# Reading an antibody interface with ZapA, swap by swap

Our target is the cell division protein ZapA from Bacteroidota, possibly just one domain of it: MVNDEELVPIELKVAGRLYVLSVPPDRIEIFREAERRVAASVAAKRENLELNTTEKVLAMVALEGAILQIVNGGMAEELEEVEGRIHQIVGKVNVLLK

And here is the antibody Fv we start from: VH: EVQLVESGGGLIQPGGSLRLSCVVSGFSIDDGINSWIRQAPGKGLEWVSVIYPDGQTLYADSVKGRFTISRDSSQNTLYLQMNSLRAEDTAVYYCARSSTDDHAWGQGTLVTVSS VL: DIQMTQSPSPLSASVGDRVTITCQASQDIYRYLNWYQQKPGKAPKLLIHDADSLEAGVPSRFSGSGSGTDFTFTISSLQPEDIATYYCQQSYNAYKTFGGGTKVEIK

Computed backbone of the complex, before any changes:
């Protein structure tokens, strides 16, 4: 990645809250696709009346994500590289309330 | 409810400087995404600059190096410092705020850059 | 650098007409597209976000559709109070580029 040091802000909506992350410009597409997938998973989980709080919904979204990583073990090395990159590049996440 | 009121517009000669203010009411300026958008007379909207809650700023190429967005948390006020003004900077300047649940615009303040 | 192209501009129509405005992005912006209404002498007002989601209080005669690069804004039955200039805006990245605007006038 040629410009690791240059990050740009991206505004993401996750479970009804607005977050701002600093990401590499050439990775915006990955974050937008992730946002879309999380929104779909949240919407699906909210149809279950036993998941009556956002905390419960997000716990199940996280569990599903972890299960998919395990099931797709052949892709684990590529996912670990991306996750490690995200942790190194993504700075503080600001939760925008009210 | 959020209210935004711009001020500081006026007539200035090319090469001059001007500072716009936008007073935010109803919410802390530090908790939202605050932007300047401008509109030249008879023309469309142009995004100019933004400041994020963590203080990160971004600028349109047309103003980069000449304009500085900032805020004062104690006065709940957004600023746009405009230096090296050009005729093409003539516009109504709006401040805008967005957050999880809300978006708001001010009424605009006119900046005219003319000899 | 994402460019947004609107058409037509201007547009004349009669009260009750179906009005259609298009917006084209220079790259795939998925569904990250907003529509604003600006009446003369007023600040812009957000009507539609994320291509097709109406803001609260926006009349149901307004709608949006599209994804990728091609987007459409529709007023199903033009009302006199809908005389305004309409702008699309990409929200895919932080630079929030606006289209050039479409001025809607009553014949």
């Amino acid at each position: 990645m040629v410009n690791d040091e240059e990050l740009v802000p991206i505004e993401l909506k996750v479970a009804g809250r607005l977050y701002v992350l600093s990401v590499p410009p050439d990775r915006i597409e990955i974050f937008r696709e992730a946002e879309r997938r999380v929104a779909a998973s949240v919407a699906a989980k909210r149809e279950n009346l036993e998941l009556n709080t956002t905390e419960k919904v997000l716990a199940m979204v996280a569990l599903e994500g972890a299960i998919l990583q395990i099931v797709n073990g052949g892709m684990a090395e590529e996912l670990e590289e991306v996750e490690g990159r995200i942790h190194q590049i993504v700075g503080k996440v600001n939760v925008l309330l009210k | 409810e959020v209210q935004l009121v711009e001020s500081g517009g006026g007539l200035i000669q090319p090469g001059g400087s001007l500072r716009l203010s936008c007073v935010v009411s109803g919410f802390s300026i530090d908790d939202g995404i605050n932007s300047w958008i401008r509109q030249a007379p008879g023309k469309g909207l142009e995004w100019v600059s933004v400041i994020y809650p963590d203080g990160q700023t971004l600028y349109a190429d047309s103003v980069k190096g000449r304009f500085t967005i900032s805020r004062d948390s104690s006065q709940n006020t957004l600023y746009l410092q405009m230096n090296s003004l050009r005729a093409e900077d003539t516009a109504v300047y709006y401040c805008a705020r967005s957050s999880t649940d809300d978006h708001a615009w001010g009424q605009g303040t006119l900046v005219t850059v003319s000899s | 650098d994402i460019q947004m192209t609107q058409s037509p501009s201007p547009l004349s129509a009669s009260v009750g007409d179906r009005v259609t405005i298009t917006c084209q992005a220079s790259q795939d912006i998925y569904r990250y597209l907003n529509w604003y209404q600006q009446k003369p002498g007023k600040a812009p007002k957000l009507l539609i976000h994320d291509a097709d989601s109406l803001e609260a209080g926006v009349p149901s005669r307004f709608s949006g559709s599209g994804s990728g690069t091609d987007f459409t804004f529709t007023i199903s039955s033009l009302q006199p109070e809908d005389i305004a200039t309409y702008y699309c805006q990409q929200s895919y990245n932080a630079y929030k580029t606006f289209g050039g605007g479409t001025k809607v006038e009553i014949k």

Let's look at the site. One part is a stretch of strand, where the target's Pro9, Leu18 and Val20 offer nonpolar surface among the charged Glu11, Lys13 and Arg17. The other is a helix carrying Glu29, Arg32, Glu33, Glu35 and Arg36. Broadly, VH faces the strands and VL faces the helix. Antibody residues always carry a VH or VL label, numbered sequentially along each chain, and unlabelled residues belong to the target.

Every structure and outcome here comes from prediction, so treat the effects on binding as plausible estimates that nobody has measured. We compare each design with the template, the highest-ranking sequence up to that point.

## VH D54N/S98R/T100S

Our first design, VH D54N/S98R/T100S, comes out ahead in the prediction. In CDR-H3, VH Ser98 has no lasting contact with the target, whereas the longer, positive VH Arg98 forms a salt bridge with Glu11. VH Ser100 lies against Arg17 and hydrogen-bonds to the Leu18 backbone, just as the threonine does, but lets go of Leu96. VH position 54, in CDR-H2, merely trades a faint touch on Asn94 for one on Ser22.

Elsewhere, VH Asp101 pairs with Arg17, and hydrogen bonds appear from VH Gln56 to the Leu7 backbone and from VL Tyr32 to Arg36. The new charge pairing is a tempting explanation, though we cannot credit any single swap. All three go into the template.

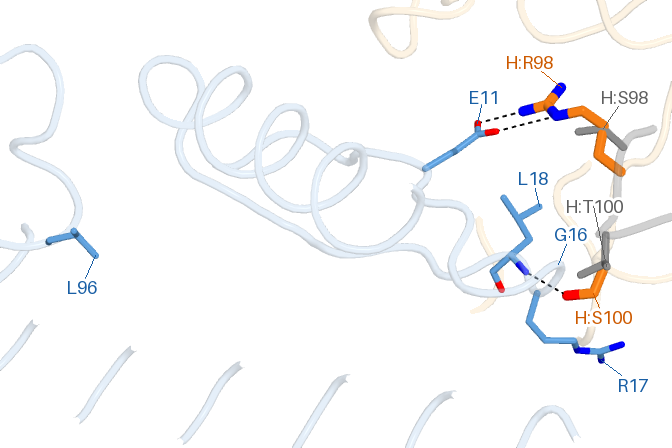
VH T100S and S98R are shown with old side chains in gray, new ones in orange, and the target's Glu11, Gly16, Arg17, Leu18 and Leu96 in blue. The close-ups each come from a single predicted structure, whose polar contacts are dashed; the discussion ignores those that don't recur across predictions.

## VL N93K

With VL N93K, the ranking is essentially unchanged. Asparagine and lysine both only graze Arg32 from this spot in CDR-L3, so the added charge finds no partner. Nearby, VL Ala94 settles against Pro9, with no evident benefit. We keep the template.

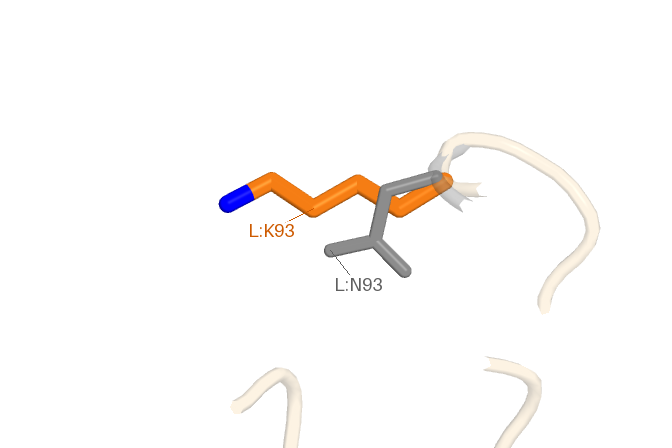
VL N93K is shown alone, with no target residue near enough to draw.

## VH S100N/VL D50T/VL S91Y

The combination VH S100N/VL D50T/VL S91Y ranks lower. Watch what happens around Lys13. VL Asp50, in CDR-L2, forms a salt bridge with it, but the neutral threonine makes no sustained contact. The hydrogen bond from VL His49 to Lys13 goes too, and VH Arg98 now sits near that lysine's positive charge. VL Tyr32 also loses Arg36.

The other swaps preserve more: VH Asn100 keeps the bond to the Leu18 backbone, and VL Tyr91 keeps its own backbone bond to Arg32. Leaving Lys13 without its acidic partner is a plausible cost, although this design doesn't isolate it. None of these swaps is kept.

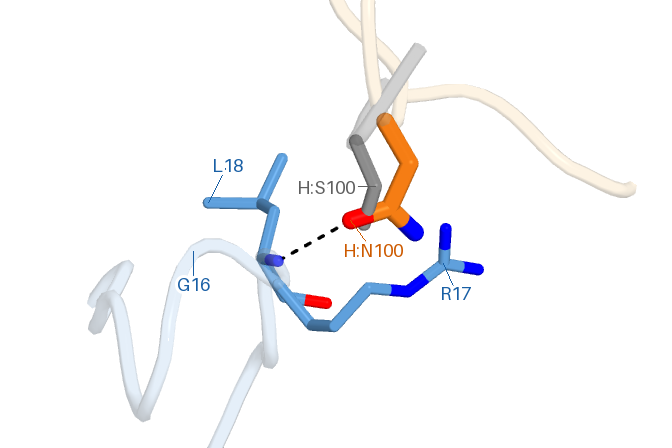
VH S100N appears beside the target's Gly16, Arg17 and Leu18.

## VH S100F

On its own, VH S100F comes out behind in the prediction. The phenyl ring spreads across Lys13, Gly16, Arg17 and Leu18, but it has no hydroxyl, and the hydrogen bond to the Leu18 backbone disappears. So do the salt bridge from VH Asp101 to Arg17 and the bond from VL Tyr32 to the Arg32 backbone. An exposed strand edge offers polar groups, and covering them apparently doesn't make up for bonding to them. The serine stays.

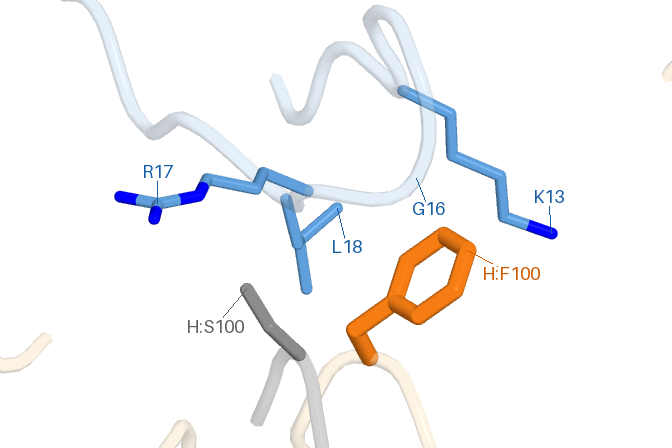
VH S100F is drawn with the target's Lys13, Gly16, Arg17 and Leu18.

## VH I33Y/VH Q56K/VL Y32M

Next is VH I33Y/VH Q56K/VL Y32M, which ranks far lower. The prediction can't place the antibody reliably, so we can only ask what the old residues provide. VH Ile33, in CDR-H1, nestles against Glu11, Leu18 and Val20. VH Gln56 rests on Pro9 and hydrogen-bonds to Ser22 and the Leu7 backbone. VL Tyr32, in CDR-L1, lies along the helix, bonding to Glu35, Arg36 and the Arg32 backbone.

A tyrosine may crowd the isoleucine's space, lysine can't accept hydrogen bonds as glutamine does, and methionine lacks the hydroxyl. Any of these could matter, and we discard all three.

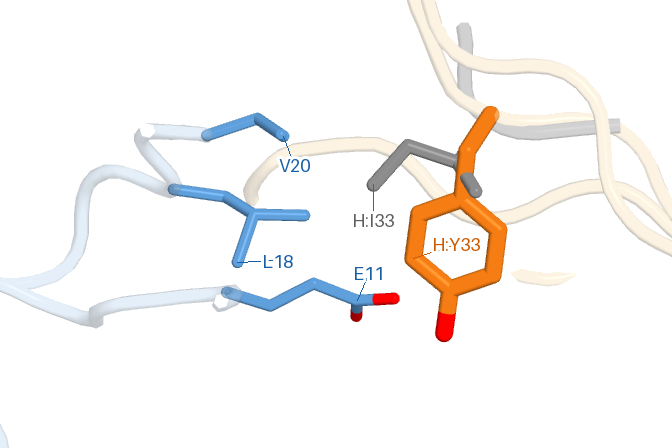
VH I33Y is overlaid on the template's pose, near the target's Glu11, Leu18 and Val20.

## VH Y52L/VH R98I/VL S91G

VH Y52L/VH R98I/VL S91G falls far behind in the prediction, again with no trustworthy placement. In the template, VH Tyr52 in CDR-H2 covers Pro9, Glu11 and Val20 and hydrogen-bonds to Glu11, while VH Arg98 pairs with that same glutamate. Leucine and isoleucine can offer it neither a hydrogen bond nor a charge. Glycine could still make the backbone bond from VL Ser91 to Arg32, but might loosen the loop. Stripping polar partners from Glu11 is a reasonable suspect, and the template stands.

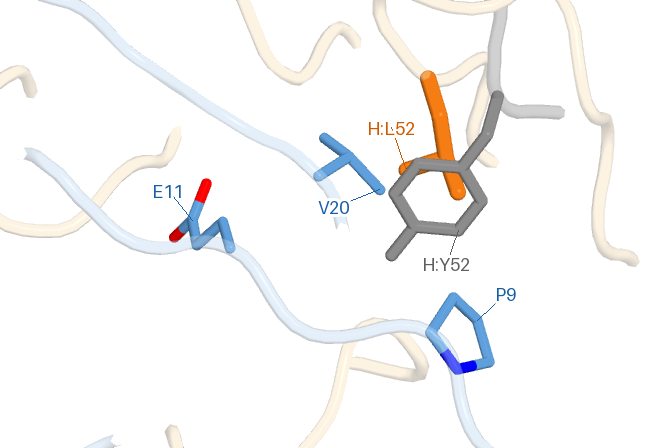
VH Y52L is shown with the target's Pro9, Glu11 and Val20.

## VL Y30R

Now a single swap in CDR-L1, VL Y30R, and it ranks higher. The template's tyrosine simply leans on Arg36. The arginine forms salt bridges with Glu29 and Glu33 and lies against Arg32 and Glu33. Those glutamates sit about one helical turn apart, a convenient arrangement for a long, positive side chain.

There are costs: the new charge is near Arg36, VL Tyr32 loses its bond to Arg36, and VL His49 loses its bond to Lys13. Reaching the acidic patch seems to outweigh them, and VL Arg30 joins the template.

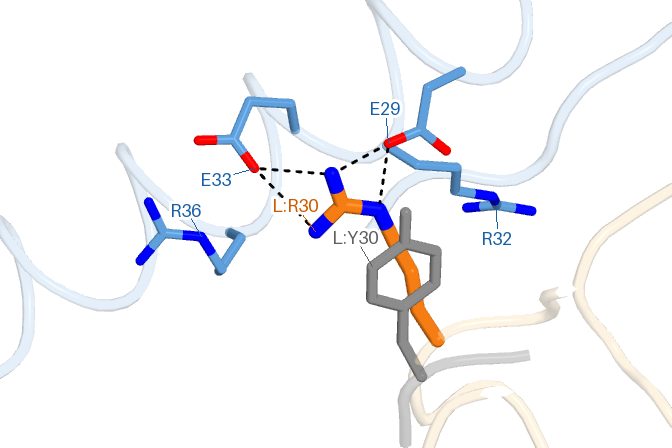
VL Y30R is drawn alongside the target's Glu29, Arg32, Glu33 and Arg36.

## VH Y52T

VH Y52T ranks far below the template. Where tyrosine spans Pro9, Glu11 and Val20, the short threonine reaches only Val20, and the hydrogen bond to Glu11 is gone. The antibody also moves on the target. VH Ile33 leaves Val20, VH Gln56 leaves Pro9 and Ser22, and VL Ala94 and VL Tyr95 make new contacts with Pro9. With these neighbours, the ring seems to help hold VH in position over the strands. We don't carry the swap forward.

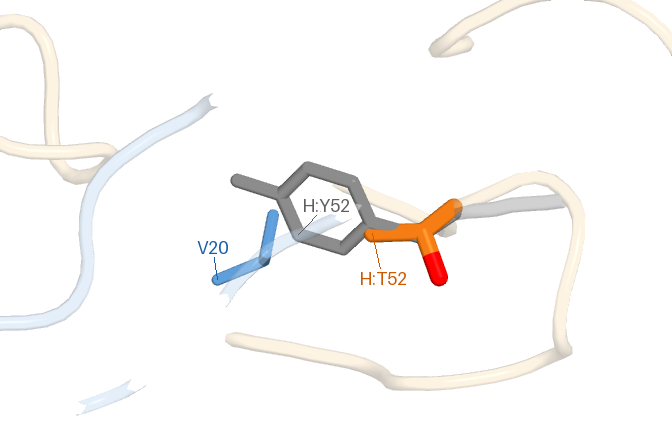
VH Y52T is shown by the target's Val20, with the template overlaid on the variant's pose.

## VH Y52P/Q56E/S100I

The prediction puts VH Y52P/Q56E/S100I far behind. VH Pro52 retains only Val20 of the tyrosine's partners. VH Glu56 gives up Pro9, and the glutamine's hydrogen bond to Ser22 fades to a light touch. VH Ile100, like the earlier phenylalanine, covers Lys13, Gly16, Arg17 and Leu18 without bonding to the backbone.

The antibody settles differently, gaining bonds to the backbones of Val20 and Pro9, while VL Arg30 loses Glu33 and VL Tyr32 loses its bond to Glu35. So changes in VH can be felt across the interface, though we can't apportion the blame. The template is unchanged.

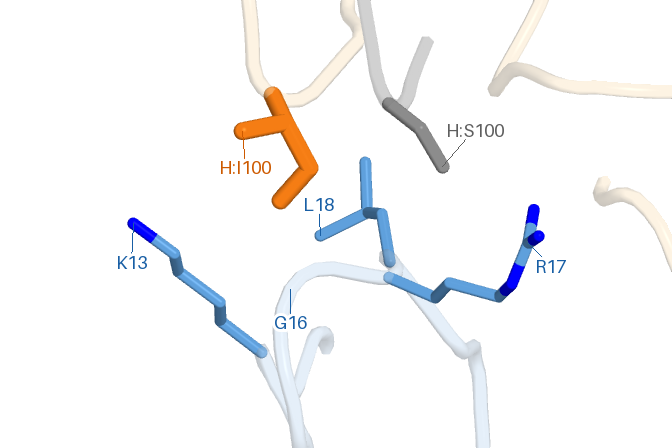
VH S100I appears with the target's Lys13, Gly16, Arg17 and Leu18.

## VH S99F/VL R30N/VL Y32R

With VH S99F/VL R30N/VL Y32R, the design ranks much lower. VL Asn30 hydrogen-bonds to Glu29 but can't reproduce the arginine's salt bridges. VL Arg32 does pair with Glu35, yet it loses the tyrosine's bond to the target backbone and brings positive charge beside the target's own Arg32. In CDR-H3, VH Ser99 skims Leu18, and the phenylalanine finds no stable contact at all.

The complex rearranges, with VH Ile33 and VH Tyr52 losing strand contacts even as VH Asp101 picks up Lys13 and CDR-L3 gains contacts with Pro9. Where a positive charge sits along this helix probably matters, but the swaps are confounded. We keep none.

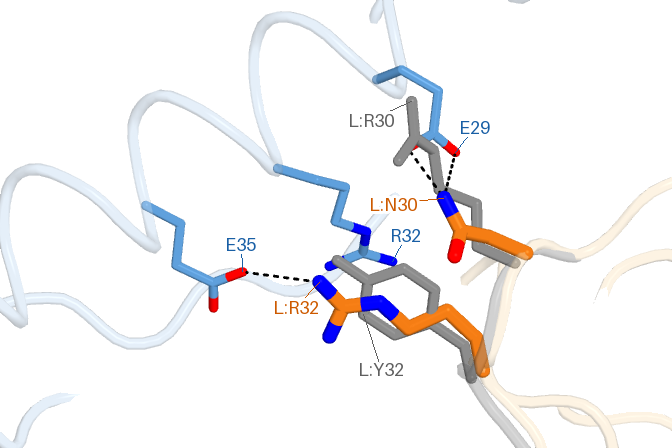
VL R30N and Y32R are drawn with the target's Glu29, Arg32 and Glu35, the template overlaid on the variant's pose.

## VH I33K/VH R98E/VL A94N

VH I33K/VH R98E/VL A94N comes out far behind, and the prediction yields no dependable arrangement. Think about the template's geometry. VH Glu98 would put a negative charge where arginine pairs with Glu11. VH Lys33 would bring a charge onto the nonpolar Leu18 and Val20, and VL Asn94 would replace a small methyl group against Pro9 with a polar amide. Each is a plausible mismatch, and all are dropped.

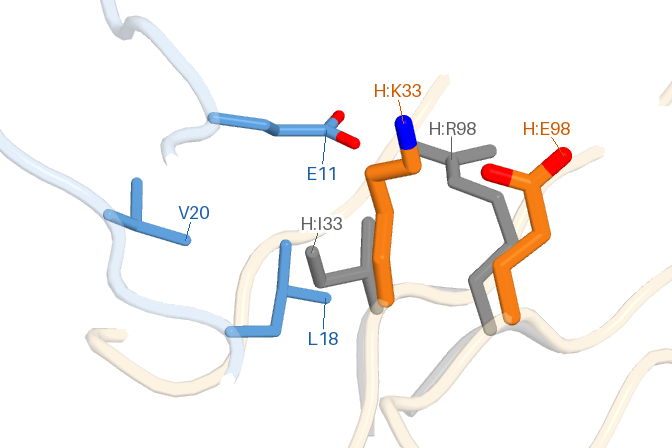
VH I33K and R98E are overlaid on the template's pose, beside the target's Glu11, Leu18 and Val20.

## VH S99T

The conservative VH S99T comes out level with the template. Threonine brushes Leu18 as lightly as serine does. Next door, VH Arg98 gains contact with Leu18 but also approaches the like-charged Lys13. The extra methyl group seems to have little to do, so we stay with serine.

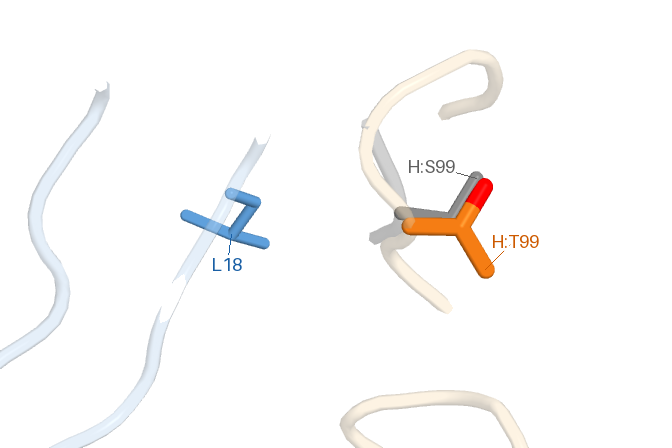
VH S99T is shown next to the target's Leu18.

## VH Y52T/VL A94P/VL K96R

VH Y52T/VL A94P/VL K96R comes out ahead in the prediction. Remember that VH Y52T alone ranks far lower. Here the threonine still gives up the tyrosine's contact with Glu11, but it touches Pro9 as well as Val20. In CDR-L3, VL Pro94 extends the alanine's contact from Pro9 to Val8, and VL Arg96 keeps the lysine's salt bridge with Glu11.

Perhaps the rigid proline steadies the loop against the strand, or arginine's broad charged group holds Glu11 better, making the tyrosine dispensable. We can't separate the VL swaps or say whether the threonine itself helps. What we learn is that the cost of a swap depends on its neighbours. All three enter the template.

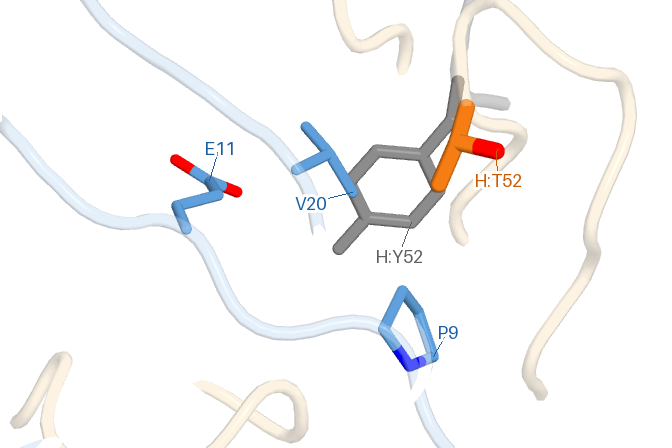
VH Y52T is drawn with the target's Pro9, Glu11 and Val20.

## VL S91T

VL S91T ranks about the same. This position hydrogen-bonds to Arg32 through its backbone, which threonine does just as serine does. That probably explains the indifference, and we leave the template alone.

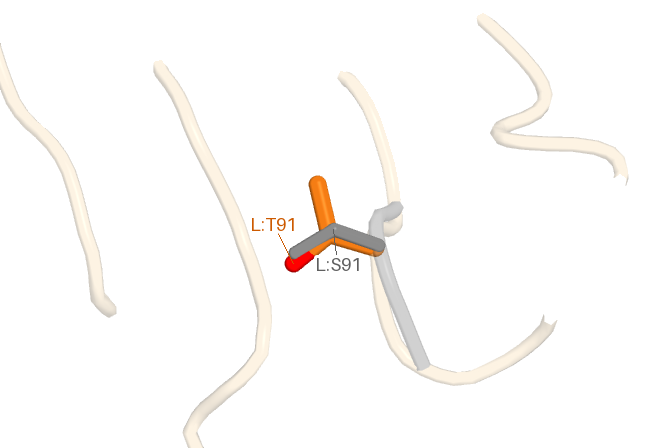
VL S91T is shown with no target residue close enough to appear.

## VH L58W

For VH L58W, the design ranks far lower. The leucine, in CDR-H2, rests on Pro9, and the tryptophan reaches Glu6 and Val8 as well. These contacts don't explain the drop. The large ring may crowd a region that VL Pro94 also occupies, but that is conjecture. The leucine stays.

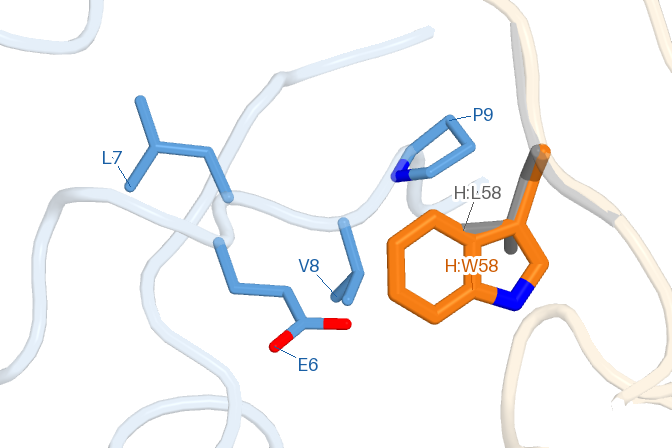
VH L58W appears with the target's Glu6, Leu7, Val8 and Pro9, the template overlaid on the variant's pose.

## What ZapA asks of a binder

The best design overall carries VH Y52T/D54N/S98R/T100S and VL Y30R/A94P/K96R. It ranks far higher than our starting antibody, although confidence in its predicted interface is only moderate.

Here is its sequence: VH: EVQLVESGGGLIQPGGSLRLSCVVSGFSIDDGINSWIRQAPGKGLEWVSVITPNGQTLYADSVKGRFTISRDSSQNTLYLQMNSLRAEDTAVYYCARRSSDDHAWGQGTLVTVSS VL: DIQMTQSPSPLSASVGDRVTITCQASQDIRRYLNWYQQKPGKAPKLLIHDADSLEAGVPSRFSGSGSGTDFTFTISSLQPEDIATYYCQQSYNPYRTFGGGTKVEIK

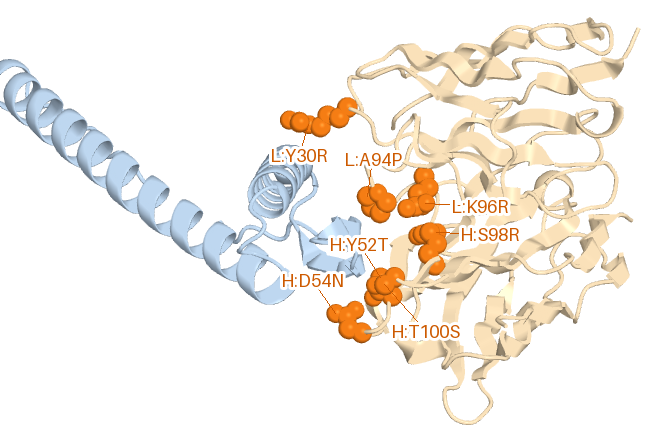
The whole final complex shows the target in pale blue, the antibody in pale orange, and side chains that differ from the start as orange spheres.

So what do the predictions favor? First, charges matched to their local partners. The clearest single case is arginine at VL 30, reaching Glu29 and Glu33. The favored design also meets Glu11 with VH Arg98 and VL Arg96, Lys13 with VL Asp50, and Arg17 with VH Asp101.

Second, they favor modestly sized side chains over the nonpolar strand surface, with VH Ile33 on Leu18 and Val20, and VH Leu58 and VL Pro94 at Pro9. VH 52 does well as tyrosine, and as threonine only alongside the VL A94P/K96R swaps. Third, they favor keeping the hydrogen bonds: a small polar residue at VH 100 for the Leu18 backbone, VH Gln56 for Ser22 and the Leu7 backbone, VL Tyr32 for Glu35, and the backbones of VL Ser91 and VL Tyr92 for Arg32.

The predictions advise against bulky nonpolar groups at VH 100, tryptophan at VH 58, and shrinking VH 52 on its own. Less directly, they warn against removing the charged partners of Glu11 and Lys13. On this target, touching more residues is no guarantee of better predicted binding when each side chain must also suit the surface beneath it.